Single edits to a minibinder against a DUF4123 domain-containing protein

The binder covers a patch of helices, strands and connecting loops on a DUF4123 domain-containing protein from Burkholderiaceae. On this surface, nonpolar leucine, valine and methionine side chains lie among polar and charged ones. The binder is a 67-residue minibinder built from strands and loops. All structures and effects on binding described here come from computation rather than measurement.

Target sequence: MHDDSGKERDDDDRPGLIMSPSIEAYFARRRPHTVPVRLYALFDGVLYQDRNGTVPDRTAACLALLDDTPDESVANAGPWLVDCEATSMLVNTALSSLAASSFGVSWLISAYPMTALADHLRANLDVELPDGQLALLRFHDARLMPSIASVMTPVQRLAFFVTVFDWLVECDGHLIEIARNAHPI

Starting binder sequence: SPRGTRLRLLSEESTLEIDPDGNKRLTTVTVLENTEGDIITIILTEYFDPDGKVVDSVTEIVLEKNQ

This is the structural model for those sequences.
Amino acid sequence: MHDDSGKERDDDDRPGLIMSPSIEAYFARRRPHTVPVRLYALFDGVLYQDRNGTVPDRTAACLALLDDTPDESVANAGPWLVDCEATSMLVNTALSSLAASSFGVSWLISAYPMTALADHLRANLDVELPDGQLALLRFHDARLMPSIASVMTPVQRLAFFVTVFDWLVECDGHLIEIARNAHPI
Amino acid sequence: SPRGTRLRLLSEESTLEIDPDGNKRLTTVTVLENTEGDIITIILTEYFDPDGKVVDSVTEIVLEKNQ
């Protein structure tokens, strides 16, 4: 059967994107003319599941960052990265709903493709305890990220944020700017 | 791998308190150190209703600059 329902590809004002009003407006203004960038969502799988009843399906556009790590058994409850321009309308709608809660989503604007951005974020998840054991740095928790970033030195911020043009946290319809680089990538 | 660019996690501990009505409060204290020896202590308190849903959270910080 041919699906010819007459639905438009553009469900809102922009093709392929349904997202919170705050980030939609921001991304439209911030999208550089000379360097193509993509919009990503970073979030806590626990908060997503609490809001939406399940975690996203794993696709090329939806990654649980703890997959393929020693912590993969708890990957659903850890950090997730979504390419908002490649994922389904259902996931983007769920992300918009999650962003409406206080500190539900971090928005990342990057010229890095999904796998390269995910690899960089994944490499920054491990921190060393004083006894040499590894623990998780919870920068995907938007309630914590402003504080985590505030203690970084300029050199640490440069290294941590090198893959992003903007790192934003959404709280009550407002965007908190954690990082804004002049040269994303 | 340049370890001089990463934060160090000095400790992370959680404490759960339950009141007589079954309301829960989970406090997580995270202590981070930057490469210059500055230390931030992050105190995240989560409040749960009897059904286990988070109904509020509060973040407090203490920043200690290394001289």
């Amino acid at each position: 059967m041919h699906d010819d329902s007459g639905k438009e590809r553009d469900d809102d004002d922009r093709p392929g994107l349904i997202m919170s009003p705050s980030i939609e407006a921001y991304f439209a203004r911030r999208r550089p003319h000379t360097v193509p960038v993509r919009l990503y969502a970073l979030f806590d799988g626990v908060l997503y599941q609490d809001r939406n009843g399940t975690v996203p399906d794993r696709t090329a556009a939806c990654l649980a960052l703890l997959d393929d790590t020693p912590d993969e058994s708890v990957a659903n409850a850890g950090p997730w990265l979504v390419d908002c321009e490649a994922t389904s309308m259902l996931v983007n709608t769920a992300l918009s709903s999650l962003a409406a809660s206080s500190f539900g989503v971090s928005w990342l604007i990057s010229a890095y493709p999904m796998t390269a951005l995910a690899d960089h974020l994944r490499a920054n998840l491990d921190v060393e305890l004083p006894d040499g054991q590894l623990a998780l740095l919870r920068f995907h928790d938007a309630r914590l990220m402003p504080s985590i970033a505030s203690v970084m030195t300029p050199v640490q911020r440069l290294a941590f944020f090198v893959t992003v043009f903007d790192w934003l946290v959404e709280c009550d319809g407002h965007l908190i700017e954690i990082a804004r680089n002049a040269h994303p990538i | 791998s340049p370890r001089g660019t990463r934060l160090r996690l000095l400790s992370e501990e959680s404490t759960l308190e339950i009141d007589p009505d079954g309301n829960k409060r989970l406090t997580t204290v995270t202590v981070l150190e930057n490469t210059e020896g500055d230390i931030i202590t992050i105190i995240l308190t989560e409040y749960f209703d009897p059904d286990g849903k988070v109904v509020d959270s509060v973040t407090e910080i203490v920043l200690e600059k290394n001289q």

1. V54L lengthens a binder loop residue, Val54, that has no steady contact with the target. The edit is computed to be strongly unfavorable relative to the starting design, and the binder can no longer be placed reliably. The contacts do not explain this; the loop's own shape may depend on valine.

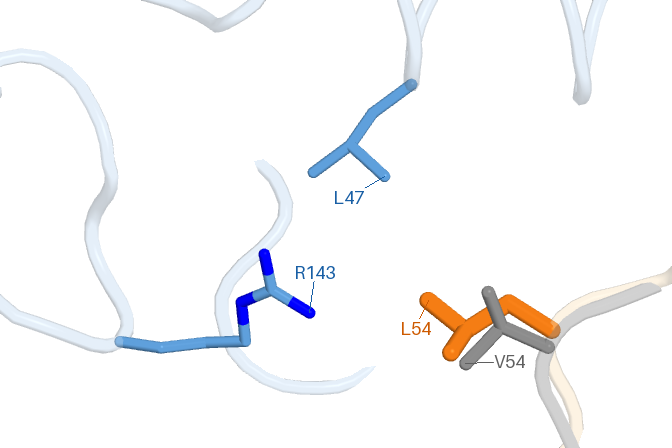
V54L laid onto the earlier design's pose, with the old side chain in gray, the new one in orange, and target Leu47 and Arg143 in blue. In every panel, a dashed line is a polar contact in that particular model; the description keeps to bonds found in a majority of the models.

2. I42R puts a long, charged side chain in the binder's third strand, where Ile42 rests against target Ser147. This design is expected to be a much weaker binder than the start. No dependable binding mode emerges. Arginine is probably hard to bury here, close to the nonpolar side chains of the target helix.

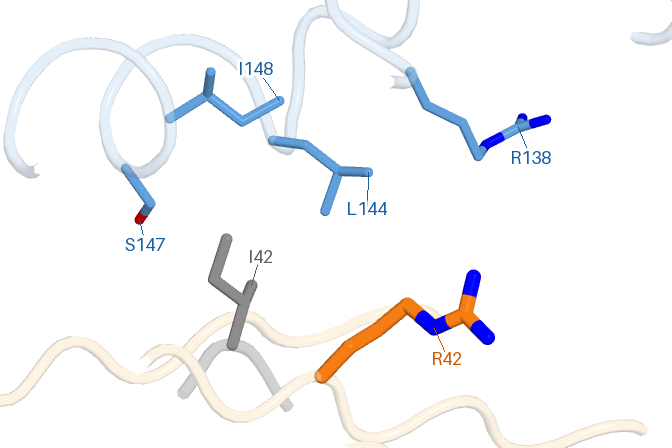
I42R with target Arg138, Leu144, Ser147 and Ile148.

3. L44M changes the same strand at Leu44, which lies against target Arg143 and Leu144. The computed effect is highly unfavorable, so the starting design stays. The model leaves the binder's position uncertain. Both side chains are nonpolar, which suggests that the branched shape of leucine matters as well as its hydrophobicity.

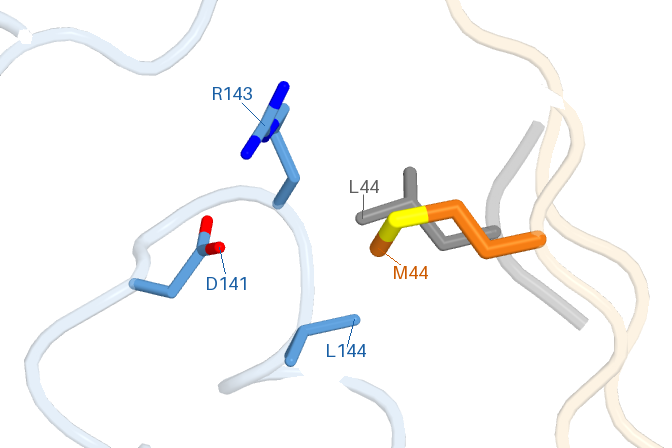
L44M overlaid on the earlier design's pose, beside target Asp141, Arg143 and Leu144.

4. R6G removes the side chain of binder Arg6, a loop residue whose backbone hydrogen-bonds to target Gln156. The design is expected to be a much stronger binder and becomes the best design so far. Gly6 keeps the hydrogen bond, and neighboring Thr5 gains contacts with target Asn124, Leu137 and Phe160. Binder Arg3, Leu32 and Thr35 lose their packing against target Glu128, Ile148 and Gln156, respectively. The backbone freedom of glycine probably lets the loop settle into a fit that outweighs those losses.

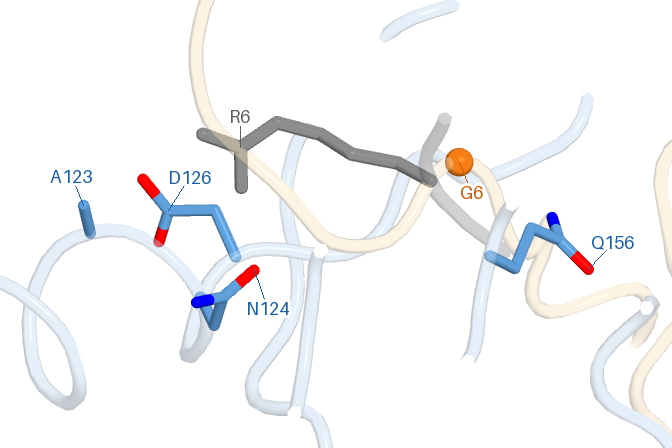
R6G with target Ala123, Asn124, Asp126 and Gln156.

5. T59V, made with Gly6 in place, swaps a hydroxyl for a methyl group in the binder's fourth strand, where Thr59 hydrogen-bonds to the backbone of target Arg143. The edit is computed to be about neutral and is not kept. Val59 packs against Arg143 instead, and this contact may make up for the missing hydrogen bond.

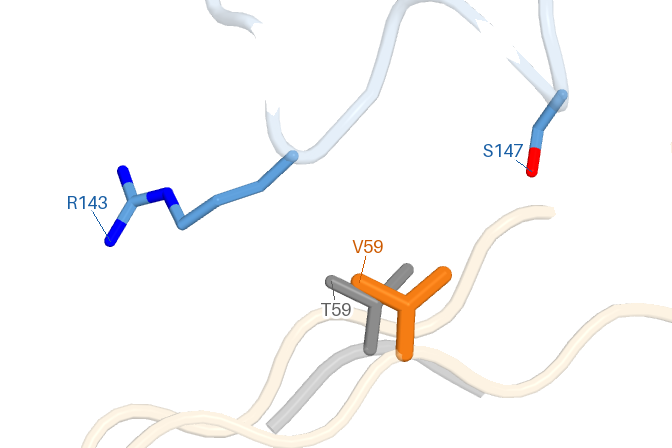
T59V with target Arg143 and Ser147.

6. I61Y introduces an aromatic ring farther along the fourth strand, where binder Ile61 only grazes target Ser147. This edit is computed to be favorable and is carried forward, making R6G+I61Y the best design so far. Tyr61 also has little contact with Ser147, but binder Leu63 now packs against target Val151. The benefit may therefore be indirect, arising from a small shift at the end of the strand.

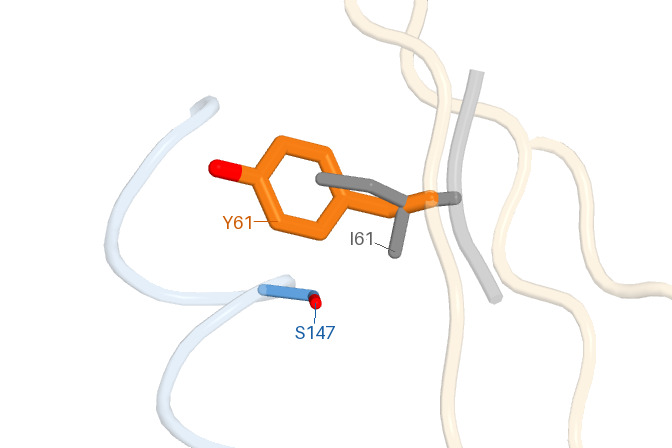
I61Y with target Ser147.

7. T59V is now made on R6G+I61Y, where binder Thr59 still hydrogen-bonds to the backbone of target Arg143. Predicted binding is again essentially unchanged, and threonine stays. Valine makes the same trade of a hydrogen bond for packing against Arg143, apparently an even one with either isoleucine or tyrosine at position 61.

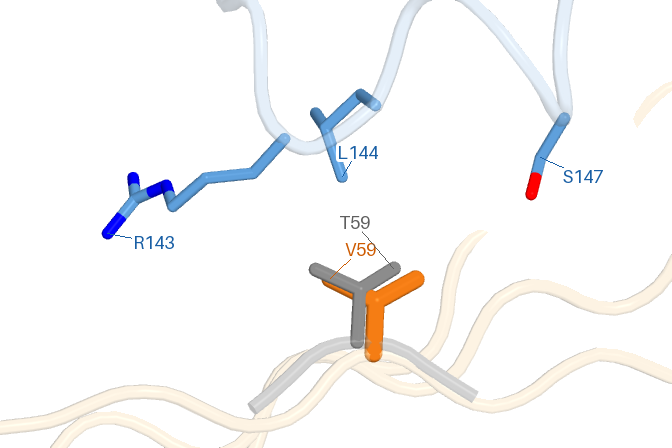
T59V with target Arg143, Leu144 and Ser147.

8. I39V trims one carbon from binder Ile39, a third-strand residue in marginal contact with target Val151. The design is expected to bind about as well as the best design so far and is set aside. Val39 is just as peripheral, so the extra carbon likely adds little to the interface.

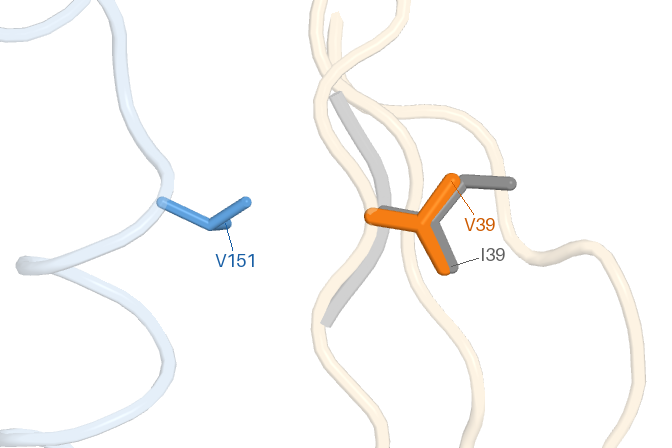
I39V with target Val151.

9. Y61H puts a smaller ring in place of binder Tyr61, which lightly touches target Ser147. The computed effect is neutral, and tyrosine remains. His61 both packs against Ser147 and hydrogen-bonds to it. The new bond may bring no net gain because both groups give up bonds to water to form it.

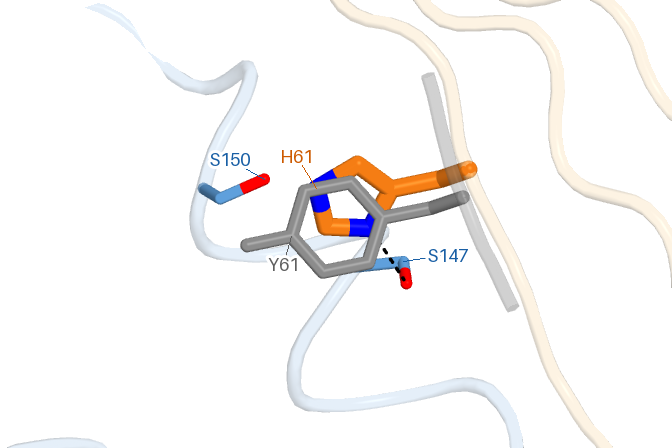
Y61H with target Ser147 and Ser150.

10. T35N exchanges one small polar residue for another in a binder loop, where Thr35 brushes target Thr153 and Gln156. Expected binding holds steady, and the edit is not adopted. Asn35 makes the same faint contacts, consistent with a rim position that contributes little.

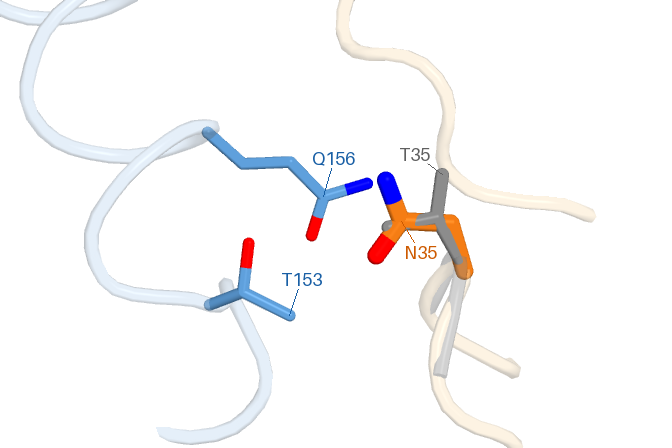
T35N with target Thr153 and Gln156.

11. Y61Q replaces binder Tyr61, at the edge of contact with target Ser147, with a flexible amide side chain. The design is computed to be on a par with the best design so far, which is retained. Like histidine, Gln61 packs against Ser147 and hydrogen-bonds to it, so a ring appears unnecessary. Tyrosine, histidine and glutamine all have a polar group and lack the beta branch of isoleucine, and either feature might account for their advantage.

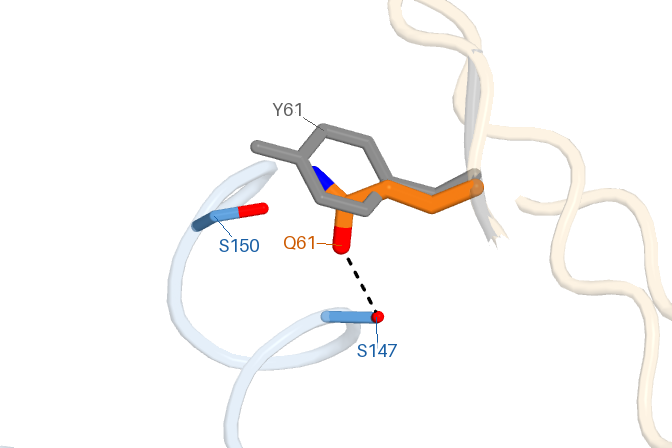
Y61Q with target Ser147 and Ser150.

12. T5I makes the binder's N-terminal loop more hydrophobic. Thr5 sits against target Asn124, Leu137 and Phe160, and its backbone hydrogen-bonds to target Gln156. The edit makes no appreciable difference to predicted binding and is dropped. Ile5 keeps the hydrogen bond and the Phe160 contact, but trades Asn124 and Leu137 for packing against target Met152, Gln156 and Ala159, while binder Leu7 loses its contact with target Val151. The gains and losses seem to cancel.

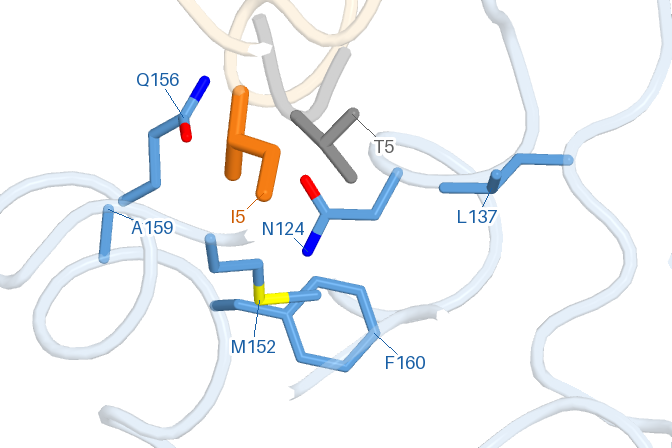
T5I with target Asn124, Leu137, Met152, Gln156, Ala159 and Phe160.

13. L10M alters the binder's first strand at Leu10, which just reaches target Pro130. It is computed to be neutral, and leucine stays. Met10 makes equally little contact. The same substitution is costly at the packed position 44, so the tolerance here probably reflects how loosely position 10 meets the target.

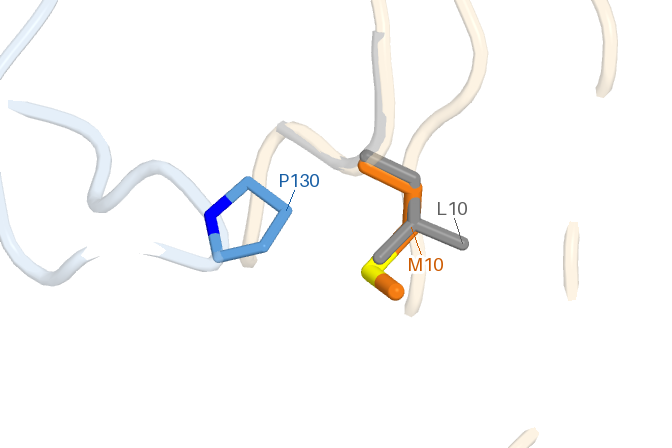
L10M with target Pro130.

14. N34S shortens Asn34 in the binder's second strand. This asparagine hydrogen-bonds to the backbone of target Val151 and lies against Val151 and Thr153. The design is expected to be a far weaker binder and is not kept. The model finds no convincing placement for it. Serine can form hydrogen bonds, but is probably too short to reproduce this one and the packing around it.

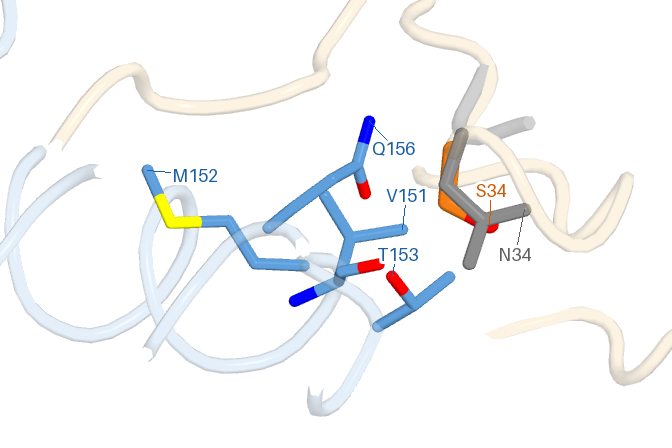
N34S laid onto the earlier design's pose, beside target Val151, Met152, Thr153 and Gln156.

15. N34Y enlarges the same binder residue, putting a phenol ring where the amide meets target Val151 and Thr153. The edit is computed to be strongly unfavorable, and asparagine stays. Again, no reliable bound arrangement is predicted. Tyrosine is likely too bulky, and together with the serine result this suggests a site that needs a hydrogen-bond donor of just the reach that asparagine has.

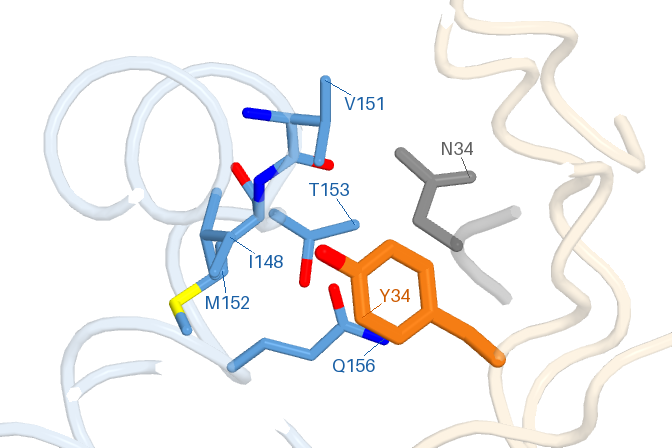
N34Y with target Ile148, Val151, Met152, Thr153 and Gln156.

16. E46M removes the charge from binder Glu46, a third-strand residue that packs against target Arg143 and forms a salt bridge with it. The result is expected to be a weaker binder, and glutamate is retained. Met46 only skims target Leu47 and Arg143. Loss of the charge pair, with little packing to replace it, is the likely cause.

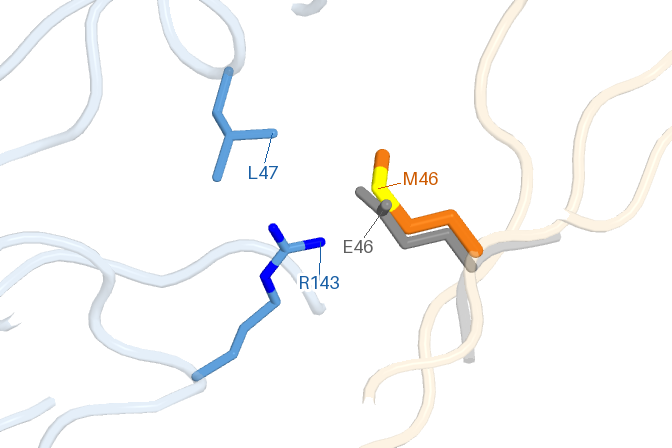
E46M with target Leu47 and Arg143.

The best design overall is R6G+I61Y. It is expected to be a much stronger binder than the start, and its interface is predicted with confidence.

Final binder sequence: SPRGTGLRLLSEESTLEIDPDGNKRLTTVTVLENTEGDIITIILTEYFDPDGKVVDSVTEYVLEKNQ

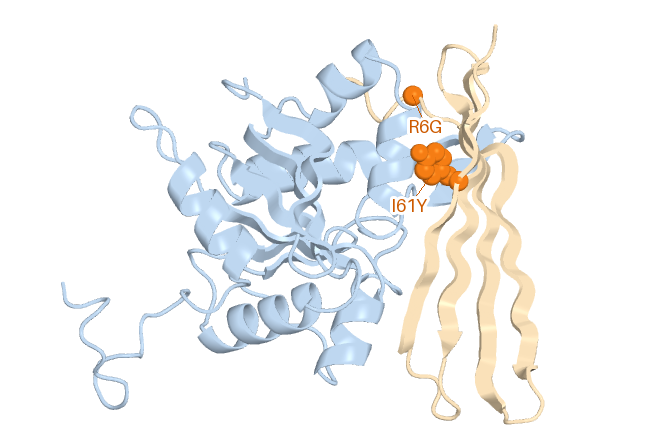
The whole final complex, with the target in pale blue, the binder in pale orange and the side chains that differ from the start as orange spheres.

The predictions favor a binder whose N-terminal loop fits closely against the target. With glycine at binder position 6, the backbones of residues 5 and 6 hydrogen-bond to target Gln156, and either threonine or isoleucine at position 5 reaches target Phe160. Binder Leu7, Leu9, Leu32, Ile40 and Leu63 cover the nonpolar surface formed by target Val127, Leu129, Leu137, Val151 and Met152, although no edit tests those binder positions directly.

In the binder's strands, the predictions favor Asn34 for its hydrogen bond to the backbone of target Val151, branched nonpolar Ile42 and Leu44 against target Ser147, Leu144 and Arg143, and acidic Glu46 paired with target Arg143. At position 61, tyrosine is preferred to isoleucine, and histidine or glutamine does about as well as tyrosine. Positions 10, 35, 39 and 59 accept the conservative changes tried. On the computed evidence, the binder residues to avoid are arginine at 6 or 42, serine or tyrosine at 34, methionine at 44 or 46, and leucine at 54, even though the valine there has no steady contact with the target.